# A nanobody against a bacterial HTH cro/C1-type domain-containing protein

Target, a bacterial HTH cro/C1-type domain-containing protein: MKSLPNIHPGEVLLEEFIVPLGISQNALARATGVPPRRINEIVLGKRSVTADTAVRLAAALGTSERFWLGLQADYDLEEAHRALGPAVDRIARIAA

Starting nanobody, numbered sequentially along the chain: QVQLQESGGGLVQAGGSLRLSCAASGTISILSIMGWYRQAPGKEREFVATIFRRGLAYYADSVKGRFTISRDNAKNTVYLQMNSLKPEDTAVYYCAVDRGLNGYFSSANAYWGQGTQVTVSS

The two are predicted to dock like this:
């Protein structure tokens, strides 16, 4: 069975915030004080949401900061699991 | 001031399917997140699935590929299609609506339904 797509935080930013709010990526860049390239690369899934970006997005969009960092963590963990595959199951638990 | 009404629970044999519904009434944010959690006897309430208003959905690993969450924004209703049910899916299923953008899938900031029992016999 093919795996489900891994959802990058940029897809959430685009589809659940930018589009429904009716704003442009350039407008969001101005509101957050970042270069437009940063917003565009996040939206395209080419750039991670860092803590700096999470603080800025939270302020501009009215979310918690952990909202963005949580989405990024979920993305990164799924990517790591895909890369490791069955090797994770072979890691022995360290006995207490 | 959001009220949630779950329905669709019941008894089903392993391998079977159920479809849960949750209708929300009251004022719901345009950017709301809706979802499902479950609690088996003697266990902590756990995340099952959540869905954003425009349809992006997240699932617990234990249900990926078997459960599908969807929503009908015109009816303020979220659905959970549960296929290939297993005895370990037995739990009370709770609908949740996040109170805005304050919680990343956090139960502390959600409105909760009363729950609907799902029992999967082997």
């Amino acid at each position: 069975m093919k795996s489900l797509p891994n959802i990058h935080p940029g897809e959430v930013l685009l589809e659940e915030f930018i589009v429904p709010l009716g704003i442009s990526q350039n407008a969001l860049a101005r509101a957050t004080g970042v270069p437009p390239r940063r917003i565009n690369e996040i939206v395209l899934g080419k750039r991670s949401v860092t803590a700096d970006t999470a603080v800025r997005l939270a302020a501009a969009l009215g979310t918690s900061e952990r909202f963005w960092l949580g989405l990024q963590a979920d993305y990164d963990l799924e990517e790591a699991h895909r890369a490791l595959g069955p090797a994770v199951d072979r890691i022995a638990r360290i006995a207490a | 001031q959001v009220q949630l009404q779950e329905s669709g629970g019941g008894l089903v044999q392993a391998g079977g399917s159920l479809r849960l519904s949750c209708a929300a009434s009251g004022t719901i944010s345009i950017l709301s997140i809706m979802g499902w959690y479950r609690q088996a006897p003697g266990k902590e309430r756990e995340f099952v699935a959540t869905i954003f208003r425009r349809g992006l959905a997240y699932y617990a690993d234990s249900v990926k590929g078997r459960f599908t969450i969807s929503r009908d924004n015109a009816k303020n209703t979220v659905y959970l299609q549960m296929n290939s049910l297993k005895p370990e899916d037995t739990a009370v299923y709770y609908c949740a609506v996040d109170r805005g953008l304050n919680g990343y899938f956090s139960s502390a900031n959600a409105y909760w339904g009363q729950g609907t029992q799902v029992t999967v016999s082997s």

All structures and binding outcomes here were computed, and none was checked by experiment.

## G100→N

What G100→N did to predicted binding was strengthen it, and this variant became the running best. The CDR3 glycine had no steady partner, and asparagine only grazed the target's G62 and T63. In CDR2, however, R53 and G55 gained backbone hydrogen bonds to the target's E16, and L56 settled against it, suggesting an indirect benefit.

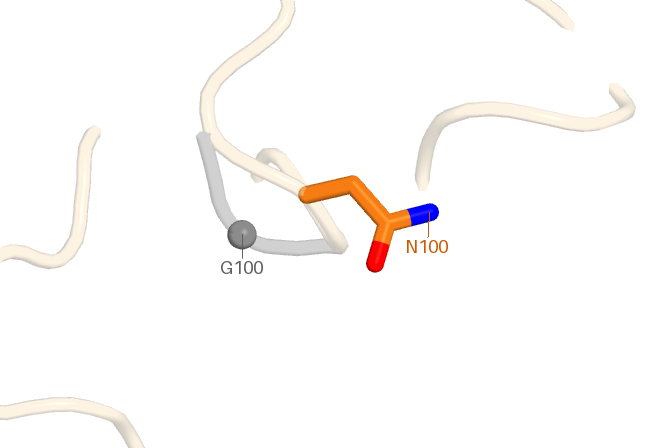
G100→N, with no target residue near enough to draw; close-ups show old side chains gray, new ones orange and target residues blue. Dashes in these pictures mark polar contacts in a single prediction; a bond that most other predictions lack is treated as absent in the text.

## F52→L and G55→L

When the binder underwent F52→L and G55→L, its complex was predicted to form far less readily, and both were discarded. In CDR2, F52 had rested on the target's V12, E16 and F67, while G55's backbone bonded to E16. No reliable pose remained. Losing the ring or crowding the glycine site could each have been responsible.

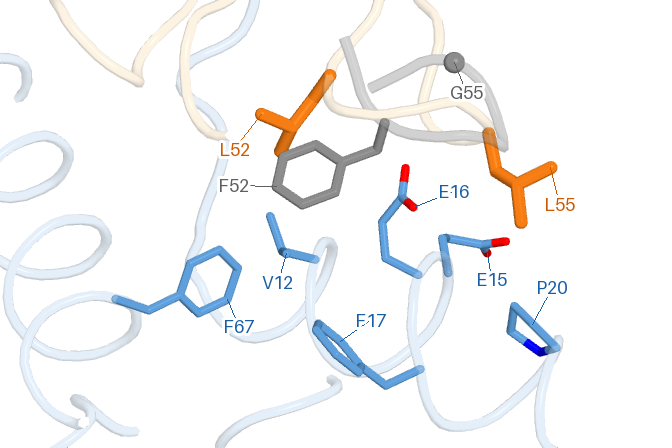
F52→L and G55→L beside target V12, E15, E16, F17, P20 and F67.

## L101→I

Grafting L101→I onto the running best left its modelled grip about unchanged, so leucine stayed. This CDR3 residue had lain against the target's F17 and T63 and made a backbone hydrogen bond with S64. Isoleucine merely brushed F67. The contacts did not explain why this cost so little.

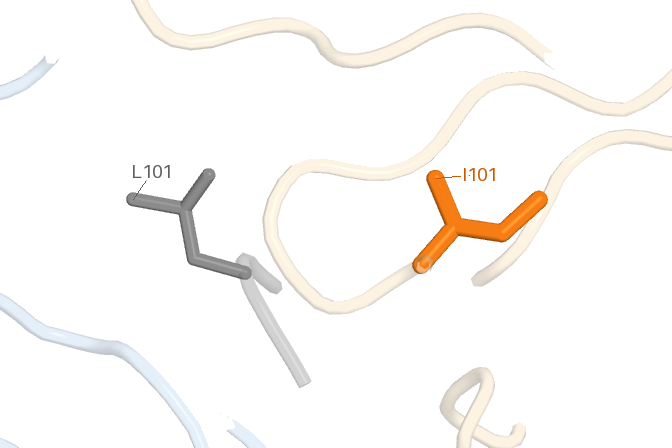
L101→I, with no target residue near enough to draw.

## L56→K and Y58→F

The predicted outcome of L56→K and Y58→F was a large loss of engagement, and neither was kept. In CDR2, L56 had covered the target's I7, E11, V12 and E16, and Y58 had met I7, V12 and L71. The variant had no dependable pose. Despite the nearby glutamates, lysine may have been a poor substitute for nonpolar packing, though the pair could not be separated here.

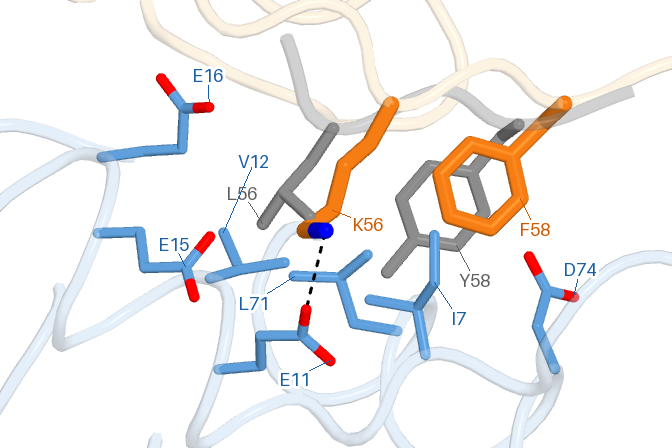
L56→K and Y58→F beside target I7, E11, V12, E15, E16 and L71.

## G55→T and G103→F

By prediction, G55→T and G103→F left the binder holding the target far less tightly, and both were dropped. G55 had bonded to the target's E16 through its backbone, and G103 in CDR3 had skimmed F67. No convincing pose emerged. Glycine permits close approach and unusual backbone angles, which either replacement might have prevented.

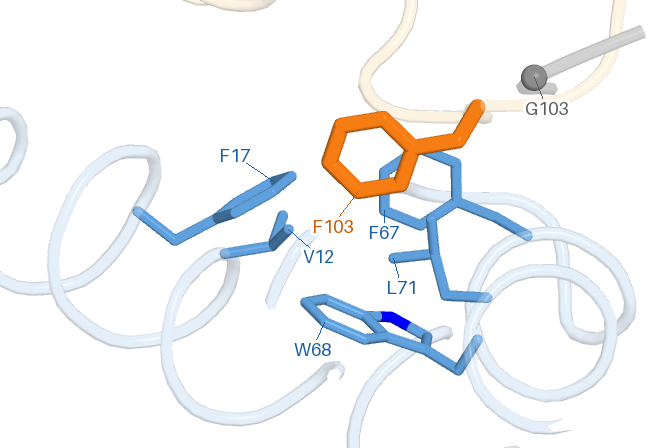
G103→F beside target V12, F17, F67, W68 and L71.

## L31→F and Y58→F

Together, L31→F and Y58→F strengthened predicted binding, and both entered the running best. In CDR1, phenylalanine kept leucine's contacts with the target's F17 and L21 but lost P20. F58 retained tyrosine's partners, while the binder's R53 and G55 lost their bonds to E16. Aromatic packing on F17 may have helped, but the contacts showed no clear gain. The tolerance of Y58→F pointed to L56→K as the earlier liability.

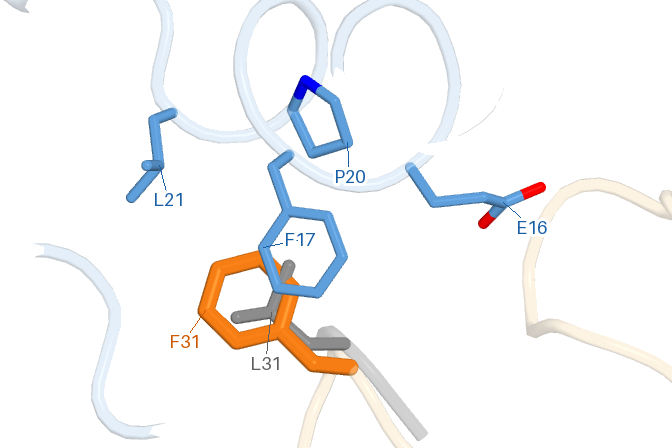
L31→F beside target E16, F17, P20 and L21.

## L101→G

With L101→G, the complex was expected to form more readily, and the mutation was carried forward. Glycine gave up packing on the target's F17 and T63 but still bonded to S64 through its backbone. The pose shifted: the binder's F31 left L21 and reached G62, T63 and F67, while R54 lost its salt bridge and hydrogen bond to E15. Removing the side chain apparently made room for the ring, which the equally bulky isoleucine would not have done.

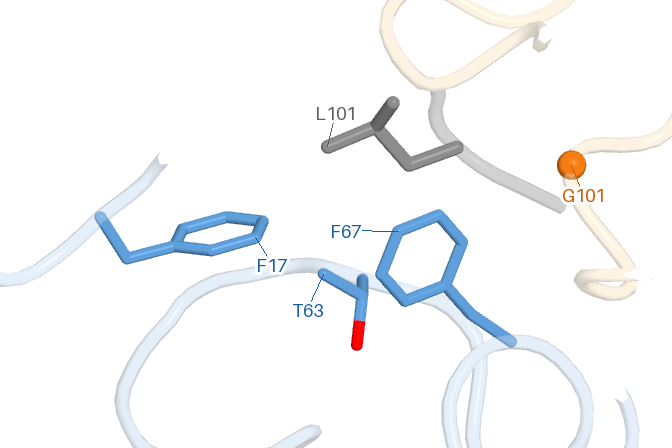
L101→G beside target F17, T63 and F67.

## F31→M and S106→T

Adding F31→M and S106→T loosened the modelled grip, so the running best stood. Methionine kept the target's F17, T63 and F67 but missed G62. In CDR3, serine had lightly touched the target's L4 and D74, and threonine grazed only D74. A flexible chain perhaps filled the site less well than a flat ring, although threonine could have shared the blame.

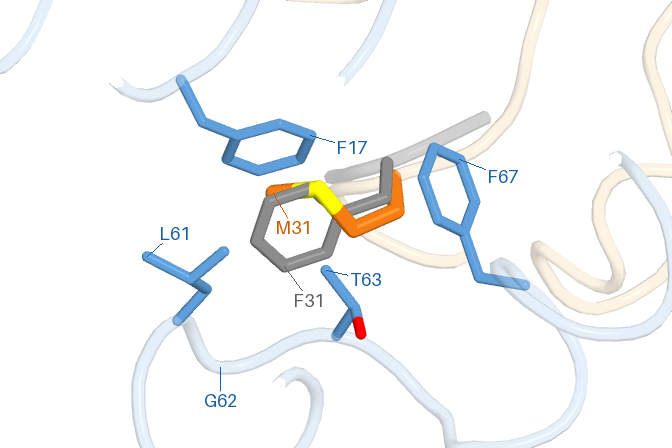
F31→M beside target F17, L61, G62, T63 and F67.

## F52→D

For F52→D, the computed outcome was a large loss, and it was rejected. The ring had nestled among the target's V12, E16, F67 and L71; with aspartate, no credible pose was found. Putting a small, negative side chain on a largely nonpolar patch, beside a glutamate, probably both removed packing and added repulsion.

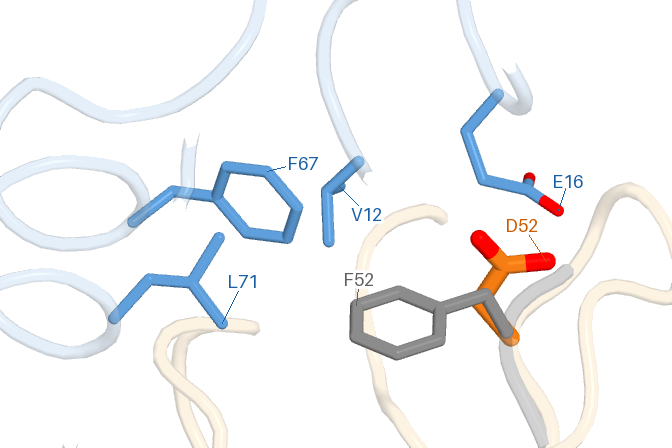
F52→D beside target V12, E16, F67 and L71.

## F58→Y

F58→Y left the binder about as tightly bound in the prediction, and phenylalanine stayed. Tyrosine preserved packing on the target's I7 and E11, added P5 and hydrogen-bonded to E11. The framework residue F47 gained contacts with the target's K2 and S3, while the binder's I33 lost F67. The hydroxyl seemed optional, perhaps because its bond merely replaced bonds to water.

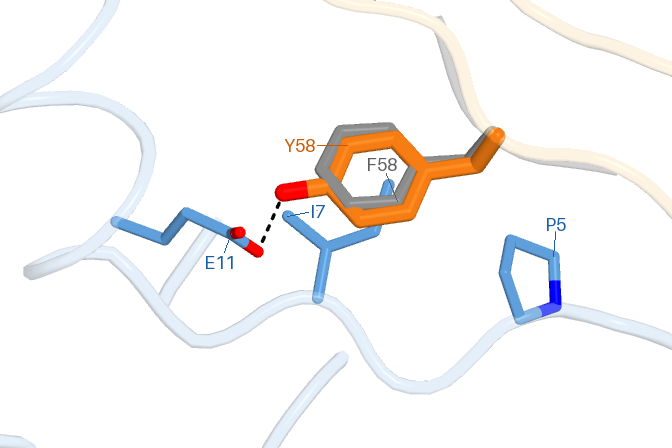
F58→Y beside target P5, I7 and E11.

## F31→L and G103→F

What F31→L and G103→F did to predicted binding was weaken it, and neither was retained. Leucine met the target's F17 and L21, surrendering G62, T63 and F67. G103 had skimmed the target helix from R66 to D74, but phenylalanine found no steady partner. The pose shifted, restoring the salt bridge from the binder's R54 to E15, evidently without making up the loss.

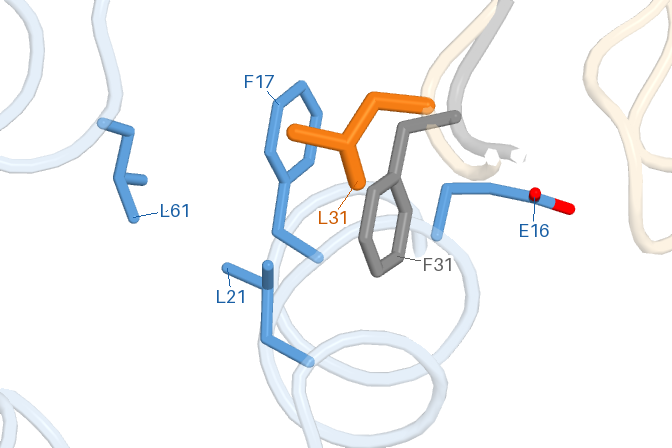
F31→L beside target E16, F17, L21 and L61.

## F58→Y and Y104→S

Once the binder carried F58→Y and Y104→S, its complex was predicted to form more readily, and both were adopted. Y58 again added the target's P5 and a hydrogen bond to E11. In CDR3, Y104 had leaned on the target's G70, whereas serine hydrogen-bonded to D74. Since F58→Y alone had been neutral, the gain probably depended on serine, a short donor suited to that carboxylate.

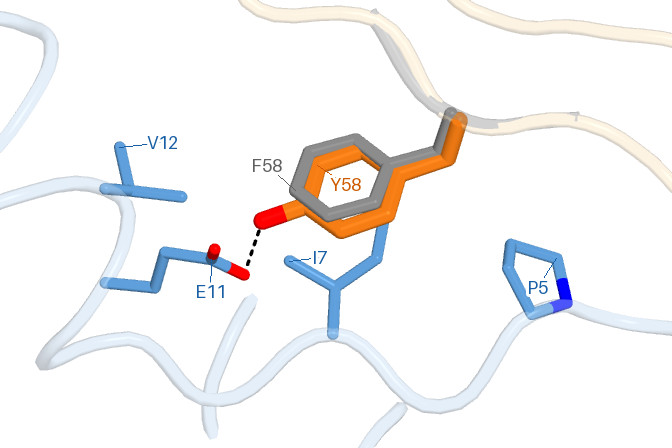
F58→Y beside target P5, I7, E11 and V12.

## N102→D and G103→P

Introducing N102→D and G103→P loosened the predicted grip, and both were set aside. N102 in CDR3 had packed against the target's R66; aspartate only grazed R66 and G70, forming no salt bridge despite its charge. Proline skimmed just those residues, losing glycine's light contacts with F67, L71 and D74. Its rigid ring may have distorted the loop, but neither mutation was tested alone.

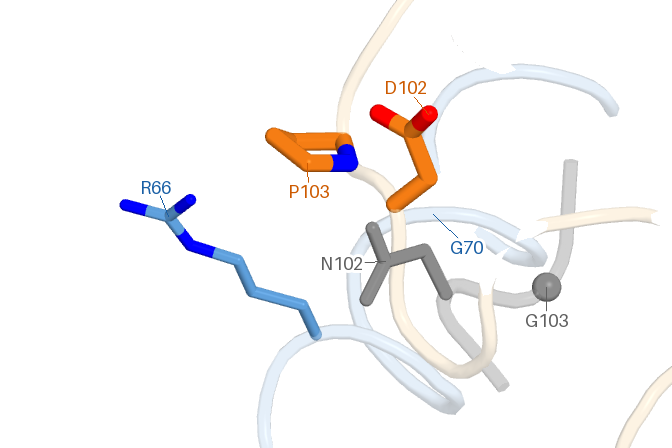
N102→D and G103→P beside target R66 and G70.

## F105→L and A108→G

The outcome of F105→L and A108→G was an improvement in computed engagement, and both joined the running best. Neither original CDR3 residue had a steady target contact. Leucine brushed the target's D74, and glycine remained without a partner, but the binder's S106 gained a hydrogen bond to D74. The smaller residues may have let the loop settle closer.

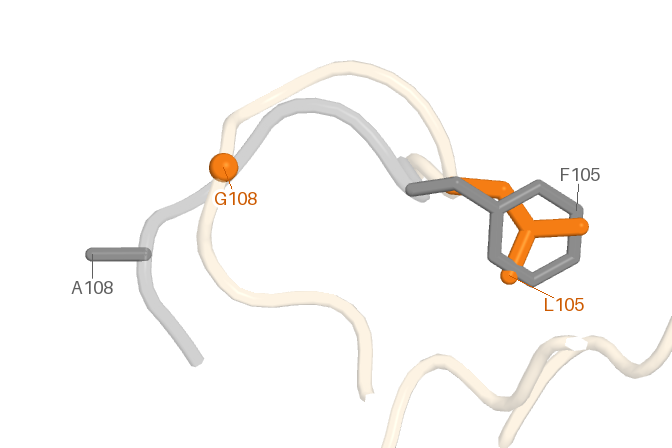
F105→L and A108→G, with no target residue near enough to draw.

## F31→W and G55→L

According to the prediction, F31→W and G55→L left the binder less tightly bound, and both were discarded. Tryptophan kept all of phenylalanine's partners and added a hydrogen bond to the backbone of the target's G62. However, the binder's L55 and L56 both lacked the earlier backbone bonds to E16, L56 lost E11, and F52 lost I7. This damage in CDR2 implicated G55→L without clearing tryptophan.

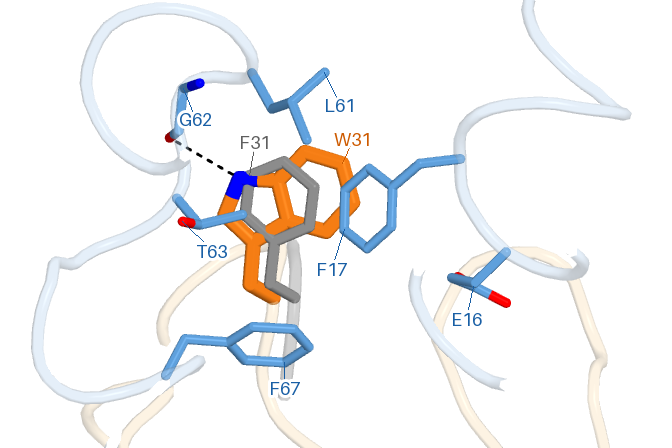
F31→W beside target E16, F17, L61, G62, T63 and F67.

## F31→L and Y58→R

The pair F31→L and Y58→R greatly weakened predicted binding and was rejected. Leucine kept the target's F17, T63 and F67 but lost G62. Arginine still reached P5 and I7, trading tyrosine's packing and hydrogen bond at E11 for a salt bridge. Such modest contact changes did not explain the size of the loss, though giving up both rings may have mattered.

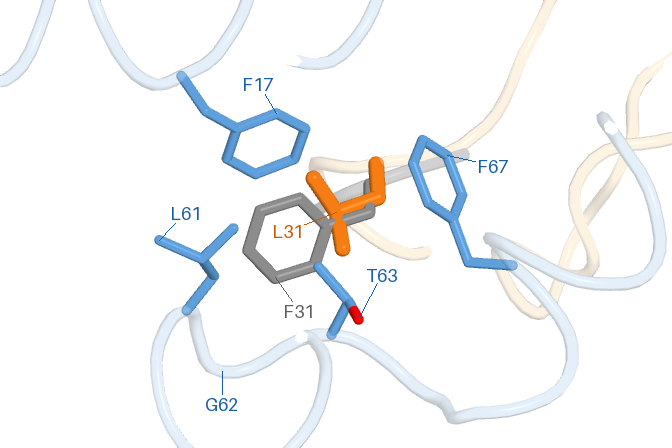
F31→L beside target F17, L61, G62, T63 and F67.

## F31→L and S104→Y

With F31→L and S104→Y, the complex was expected to form less readily, so the running best was unchanged. Leucine held none of phenylalanine's contacts steadily, and tyrosine lay against the target's D74 without serine's hydrogen bond. The binder's G103 also lost its backbone bond with the target's L71. Either reversal could have unseated the loops.

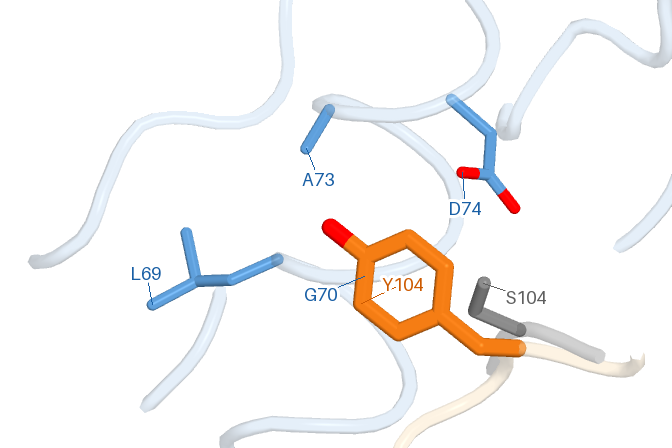
S104→Y beside target L69, G70, A73 and D74.

## The final design and what the target favors

The overall best was the variant that added F105→L and A108→G. It also carried L31→F, G100→N, L101→G and Y104→S, with Y58 restored, and was predicted to bind far better than the starting nanobody.

Final sequence: QVQLQESGGGLVQAGGSLRLSCAASGTISIFSIMGWYRQAPGKEREFVATIFRRGLAYYADSVKGRFTISRDNAKNTVYLQMNSLKPEDTAVYYCAVDRNGNGSLSSGNAYWGQGTQVTVSS

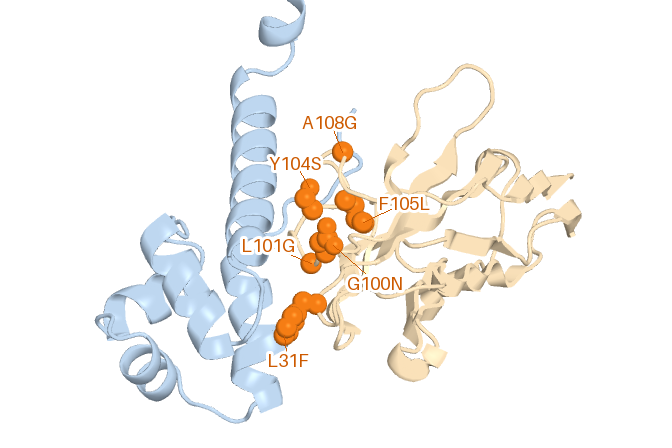
The final complex, with the target pale blue, the binder pale orange and side chains that differ from the start as orange spheres.

The predictions favored aromatic rings on the target's nonpolar surface: F31 against F17, G62, T63 and F67, and F52 against I7, V12, F67 and L71. At binder position 58, phenylalanine and tyrosine served about equally beside the target's I7 and E11. Leucine suited position 56, along the target helix from E11 to E16, and the framework's F47 rested on the target's L4 and P5.

Polar recognition centered on two acidic target residues. E16 took backbone hydrogen bonds from binder residues 53 to 56, while D74 took bonds from S104 and S106. The predictions also favored glycine at binder positions 55, 101 and 103, whose backbones bonded to the target's E16, S64 and L71, respectively.

The clearest thing to avoid was aspartate at position 52. Variants that replaced G55 or G103, removed the ring at 31, or put positive charge at 56 or 58 also fared worse in the predictions, although each carried a second mutation. Overall, the modelled interface favored well-seated rings, short hydrogen-bond donors and close backbone approach over added charge.